A tryptophan on one strand marks the binding site on UPF0225 protein FHX52_1342 from Actinomycetes, the target of this nanobody. Structures and outcomes alike come from computation, not from laboratory measurement.

Target: MTLGGGSRVVPEGELCPCDSTLPYAACCGPLVAGERLASTAEQLMRSRYTAYAVGEALHGWRTWHPATRPERVTPDPATTWTGLTVLRVEGGGEDDETGVVEFVARWREPSAGRGARTGELHEVSRFGRRAGRWLYVDGDVG

Starting nanobody: DVQLQASGGGSVQAGGSLRLSCVASQNVFLSGDVGWYRQVPGSQRERVALIPSMAITYAGSVEGRFTISRDNAKNSIYLQMNNLKPEDSAVYYCRAKRRDEYWGQGTQVTVSS

A model of the two together, with the target as the first chain:
Amino acid sequence: MTLGGGSRVVPEGELCPCDSTLPYAACCGPLVAGERLASTAEQLMRSRYTAYAVGEALHGWRTWHPATRPERVTPDPATTWTGLTVLRVEGGGEDDETGVVEFVARWREPSAGRGARTGELHEVSRFGRRAGRWLYVDGDVG
Amino acid sequence: DVQLQASGGGSVQAGGSLRLSCVASQNVFLSGDVGWYRQVPGSQRERVALIPSMAITYAGSVEGRFTISRDNAKNSIYLQMNNLKPEDSAVYYCRAKRRDEYWGQGTQVTVSS
């Protein structure tokens, strides 16, 4: 039994919360665990979404660009993330220094019972490479 | 037009607690940069607690004493402020930013030693 924290263990073989259609272990899992670095801005963005979906706020903080990083980051307890759609990727490839990822993250209100409210976060996120690592800089929501 | 109405301020002794509320006339807290700022007269507004992207962030000066929360059913955000200090005295403003920026009118928090 695991007590405390906000993270959950993802069962072996479960599909990645980021809706890539890959198993978690073959998609965001190693990135969230800190075992591999993202090769592209899109991979980083998906791993950050997944980290927040499973309650691993440390991954979110670690991958935030130091120039824009807040002092403390926590998961939003009002939100259960239920899906992700990547709409557009500009740059952010393995040889790029910057990248942009536009996405929609879907959510629902936790523990509200049947018929819980749902909604979306639509964001155009900016990423930069620093010392070989992709990092989230900031984004435009709307 | 979107209107944000902040409330819940007041006077309290150091070590006390207050809970601020901000109600929006439209659903602007679900899809934008949202949060709380504060301002002491003669200074710039300071970020206190924000919900940027998929995360909640806090200023270092509040060091775990404040908690932002959201009630999607009521188009509302809240700021729970515990263990208040005199330096937390300020006017607190809620903000929502999408394409346009919206501010609440502010609510005064006064913490006496």

Numbering runs sequentially along each chain, not by an antibody scheme. Every mutation is in the nanobody, and each round starts from the baseline, the best design so far.

## Round 1: S31D, S53L

Problem: S31 in CDR1 grazes the target, while S53 in CDR2 hydrogen-bonds to target E123. Do S31D and S53L improve, impair or maintain binding?

Solution: They likely impair it, and no reliable pose emerges. Leucine cannot keep serine's hydrogen bond, though either mutation could be responsible.

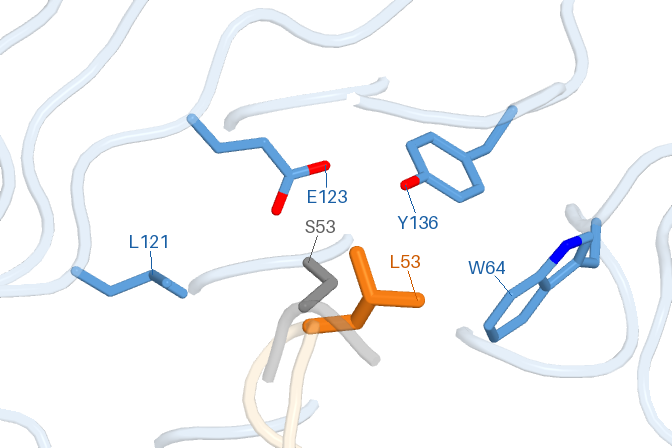
S53L near target W64, L121, E123 and Y136, with the old side chain gray, the new orange and the target blue. The close-ups each come from a single predicted structure, whose polar contacts are dashed; the text follows the consensus of the predictions, so the two can differ.

## Round 2: L30I

Problem: L30 in CDR1 rests against target W107. What does L30I do to the complex's predicted strength?

Solution: Nothing notable, so the baseline stays. Isoleucine also meets W107, suggesting that either hydrophobic shape suits the ring.

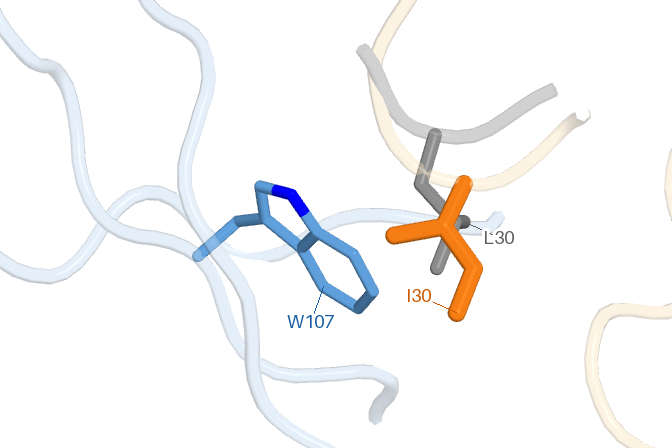
L30I beside target W107.

## Round 3: Y58K, R98S

Problem: Y58 in CDR2 lies against target R72, their backbones hydrogen-bonded; R98 in CDR3 has no steady partner. Should Y58K with R98S change binding?

Solution: The prediction changes for the worse, with no dependable pose. Lysine's positive charge may be unwelcome beside R72.

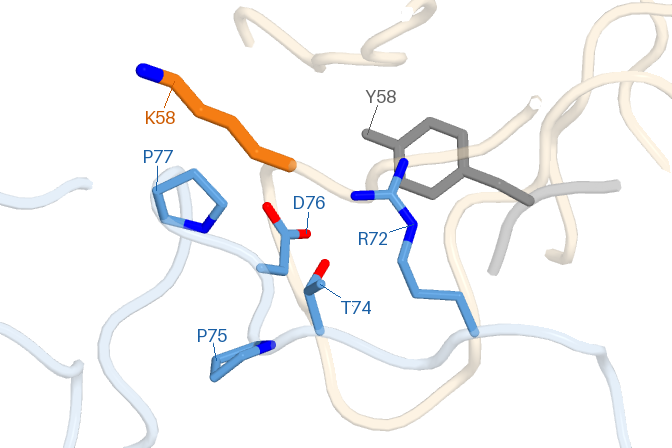
Y58K overlaid on the baseline pose, near target R72 and T74.

## Round 4: L30I, S31N, T57V

Problem: L30 touches target W107, S31 grazes target E120, and T57 in CDR2 meets target W64 and P70. Where does the L30I, S31N, T57V variant land?

Solution: Above the baseline in the prediction, so all three carry forward. N31 hydrogen-bonds to W107 and the E120 backbone, while I30 and V57 keep the earlier contacts. The added bonds and a nonpolar valine against two rings may both help.

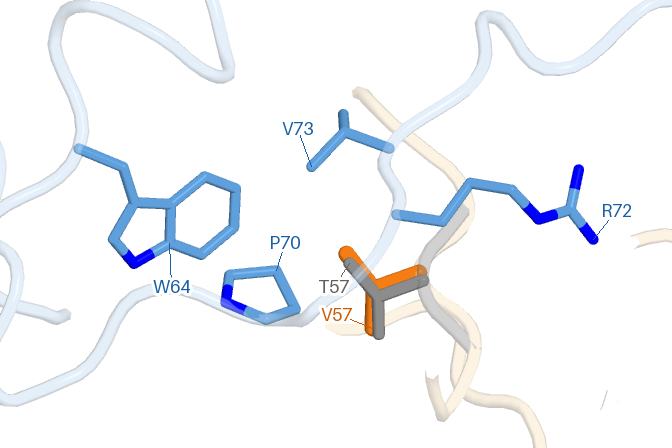
T57V beside target W64, P70 and V73.

## Round 5: I30S, S53D

Problem: I30 leans on target W107, and S53 hydrogen-bonds to target E123. Estimate how I30S with S53D affects binding.

Solution: The pair likely impairs it, leaving the pose uncertain. Serine offers W107 little nonpolar surface, and aspartate may repel E123.

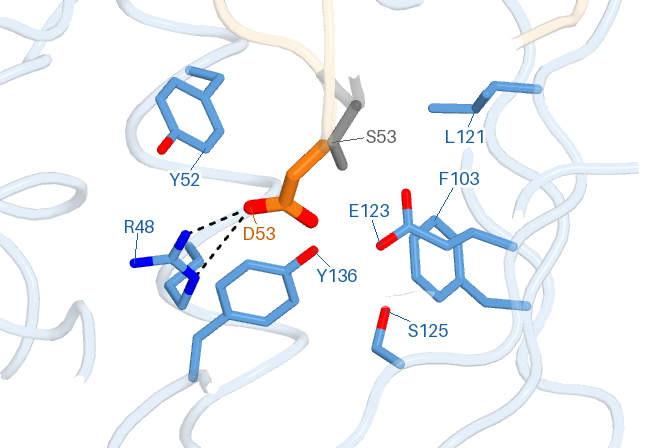
S53D near target R48, E123 and Y136.

## Round 6: I30L, M54V, Y58D

Problem: M54 in CDR2 nestles among target Y49, Y52, W81 and F103; I30 and Y58 meet target W107 and R72. What do I30L, M54V and Y58D do to the complex?

Solution: They are predicted to weaken it greatly, and no pose is convincing. Leucine and isoleucine perform alike in round 2, so suspicion falls on the other mutations. Valine may be too short for the aromatic pocket.

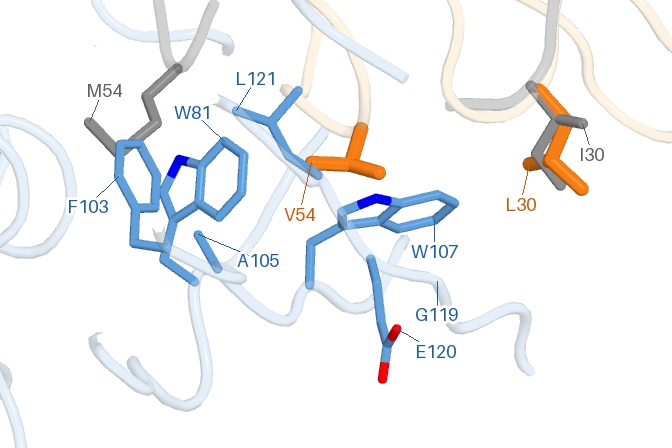
M54V and I30L overlaid on the baseline pose, near target W81, F103 and W107.

## Round 7: R98K

Problem: R98 now brushes target V141. Should R98K leave binding intact or change it?

Solution: Expect a change for the worse. Lysine keeps both the charge and the faint contact, so the contacts do not explain the loss.

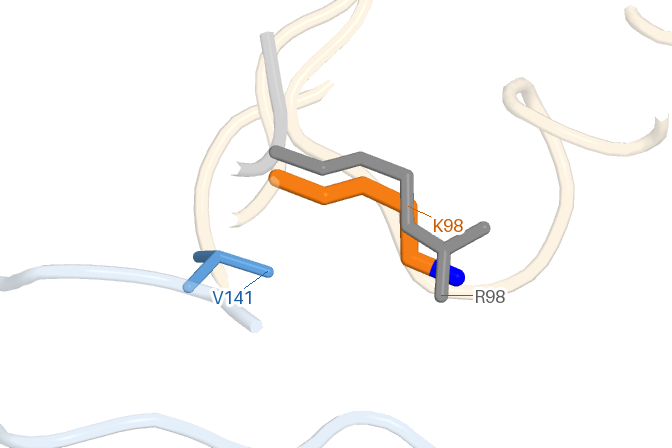
R98K near target V141.

## Round 8: N31S

Problem: N31 hydrogen-bonds to target W107 and the E120 backbone. Where does N31S land relative to the baseline?

Solution: Below it, with no settled pose predicted. This lone reversal shows that asparagine contributes, probably because its longer amide reaches partners that serine cannot.

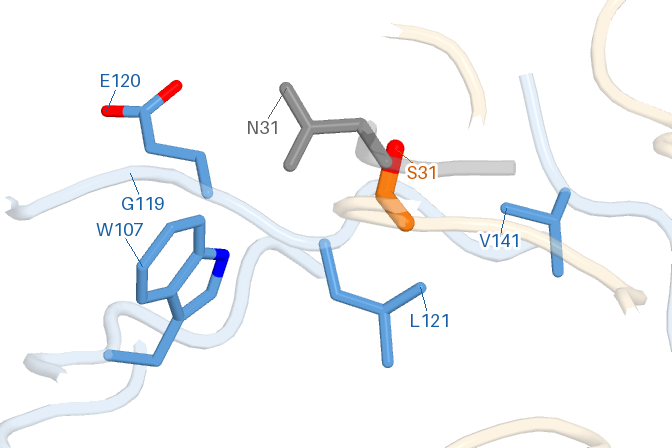
N31S near target W107 and E120.

## Round 9: S53I, I56G, A59L

Problem: In CDR2, S53 bonds to target E123, I56 pairs backbones with target T74 and touches D76, and A59 skims target E71. Do S53I, I56G and A59L improve, impair or maintain binding?

Solution: They likely impair it severely, and the pose is unresolved. Isoleucine removes a hydrogen-bonding hydroxyl and glycine may loosen the paired backbone, but their effects are not separated.

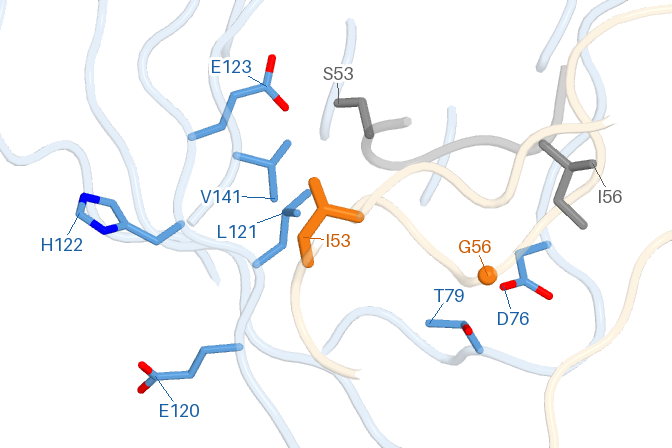
S53I and I56G overlaid on the baseline pose, near target D76 and E123.

## Round 10: P52V

Problem: P52 in CDR2 only grazes target E123 and V141 in this baseline. What does P52V do to the complex's predicted strength?

Solution: It strengthens the complex and joins the baseline. Valine merely brushes target W64, so the contacts offer little explanation. Removing proline's constraint may let the loop settle better.

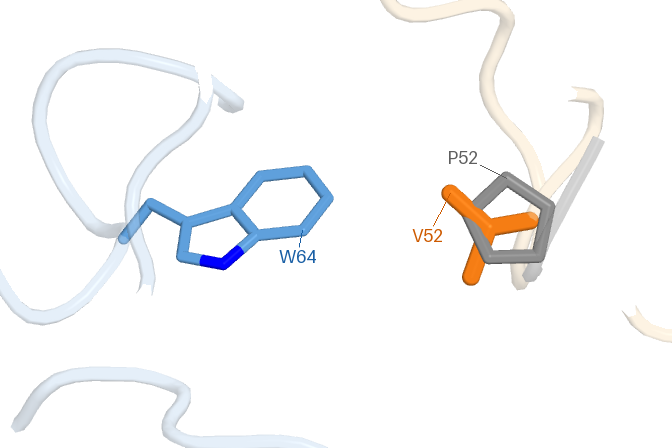
P52V near target W64.

## Round 11: N31S, M54P, V57F

Problem: N31 bonds to target E120's backbone, M54 fills the aromatic pocket, and V57 meets target W64 and P70. Should N31S, M54P and V57F change binding?

Solution: Predicted binding becomes far worse, without a trustworthy pose. N31S already hurts alone; proline may also underfill the pocket, and phenylalanine may crowd W64.

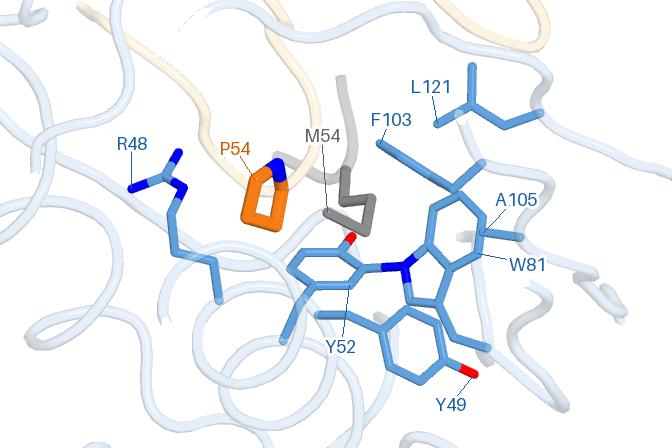
M54P among target Y49, Y52, W81 and F103.

## Round 12: K97M

Problem: K97 in CDR3 has only marginal contact with target V141. Where does K97M land?

Solution: Below the baseline in the prediction. Methionine drops the positive charge but keeps that marginal contact, leaving the cause unclear.

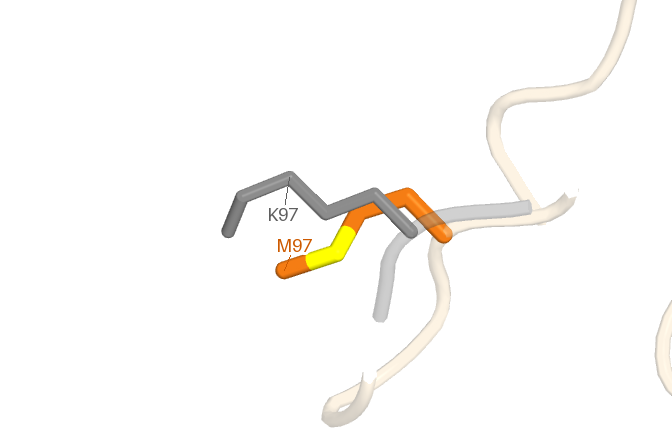
K97M, with no target residue close enough to draw.

## Round 13: A55L, Y58D, A59Q

Problem: In CDR2, A55 touches target Y52, Y58 pairs with target R72, and A59 skims target E71 and R72. Estimate the effect of A55L, Y58D and A59Q.

Solution: They likely impair binding, despite new contacts. L55 adds target V73, and D58 gains a salt bridge to R72 and a backbone bond to E71. However, nanobody M54 trades target Y49, Y52 and F103 for W107 and L121. The bulkier leucine may push methionine from its pocket.

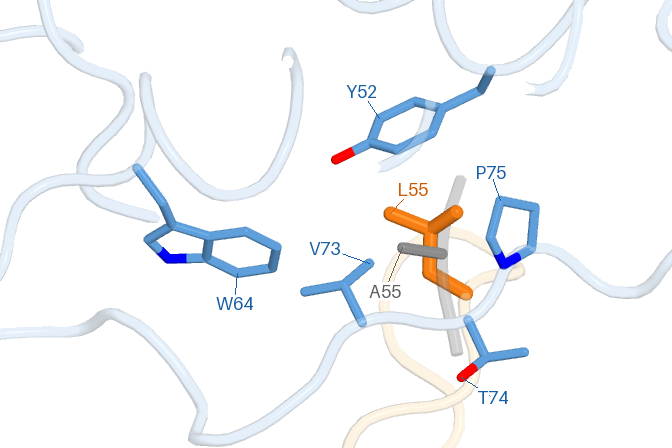
A55L near target Y52 and V73.

## Round 14: G32A, R98K

Problem: G32 in CDR1 grazes target V141, and R98 now hydrogen-bonds to target G142's backbone. What do G32A and R98K do to the complex?

Solution: They are predicted to strengthen it, and both carry forward. Each new residue only brushes V141. Since R98K alone hurts an earlier baseline, alanine may supply the gain by steadying CDR1, though it is not tested alone.

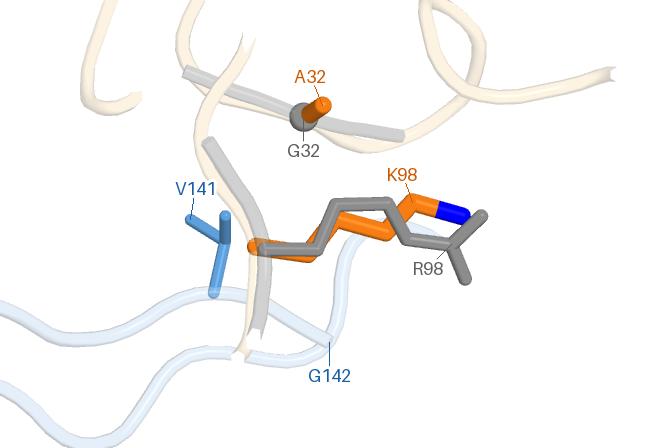
R98K and G32A near target V141 and G142.

## Round 15: N31V, D33I, R99G

Problem: N31 bonds to target W107 and E120. D33 in CDR1 rests on target V141, which R99 in CDR3 skims. Should N31V, D33I and R99G change binding?

Solution: Expect a large change for the worse, with no reliable pose. Valine cannot make asparagine's side-chain hydrogen bonds, a plausible part of the loss.

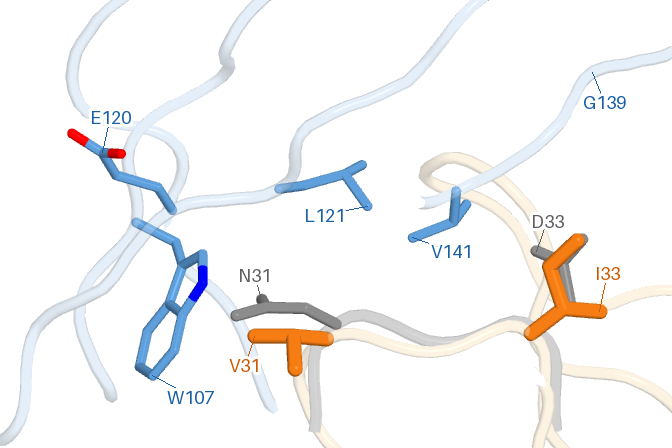
N31V and D33I near target W107, E120 and V141.

## Round 16: N31V, D33T, Y58Q

Problem: N31 bonds to target W107 and E120, D33 touches target V141, and Y58 pairs with target R72. Where does the N31V, D33T, Y58Q variant land?

Solution: Far below the baseline in the prediction. Q58 keeps the backbone bond, but V31 loses both hydrogen bonds and T33 scarcely reaches V141, pointing to CDR1 as the likely cause.

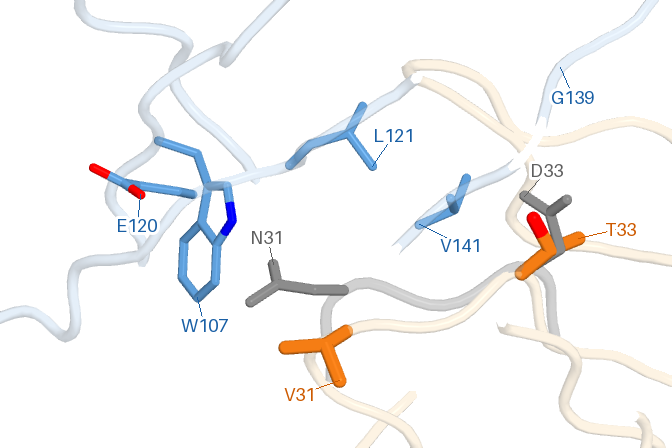
N31V and D33T near target W107, E120 and V141.

## What the target favors

The best design comes from round 14 and carries L30I, S31N, G32A, P52V, T57V and R98K. It is predicted to be far better than the start, with moderate confidence in its interface.

Final nanobody: DVQLQASGGGSVQAGGSLRLSCVASQNVFINADVGWYRQVPGSQRERVALIVSMAIVYAGSVEGRFTISRDNAKNSIYLQMNNLKPEDSAVYYCRAKKRDEYWGQGTQVTVSS

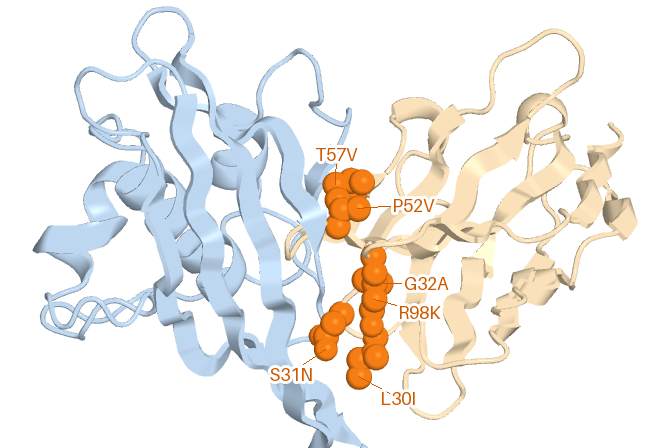
The final complex, with the target pale blue, the nanobody pale orange and side chains that differ from the start as orange spheres.

In CDR2, the predictions favor a long, flexible methionine at 54 for the aromatic pocket, flanked by a small alanine at 55 and a serine at 53 that bonds to target E123 and Y136. The backbones of nanobody residues 56 and 58 pair with target T74 and R72, and valine suits 52 and 57. In CDR1, they favor leucine or isoleucine at 30 against target W107, asparagine at 31 for its hydrogen bonds, and keeping D33 against target V141.

Variants that replace N31, S53 or M54 all fare worse, although only N31 is changed alone. The predictions argue against giving up these hydrogen bonds or disturbing the pocket, even in exchange for new contacts elsewhere.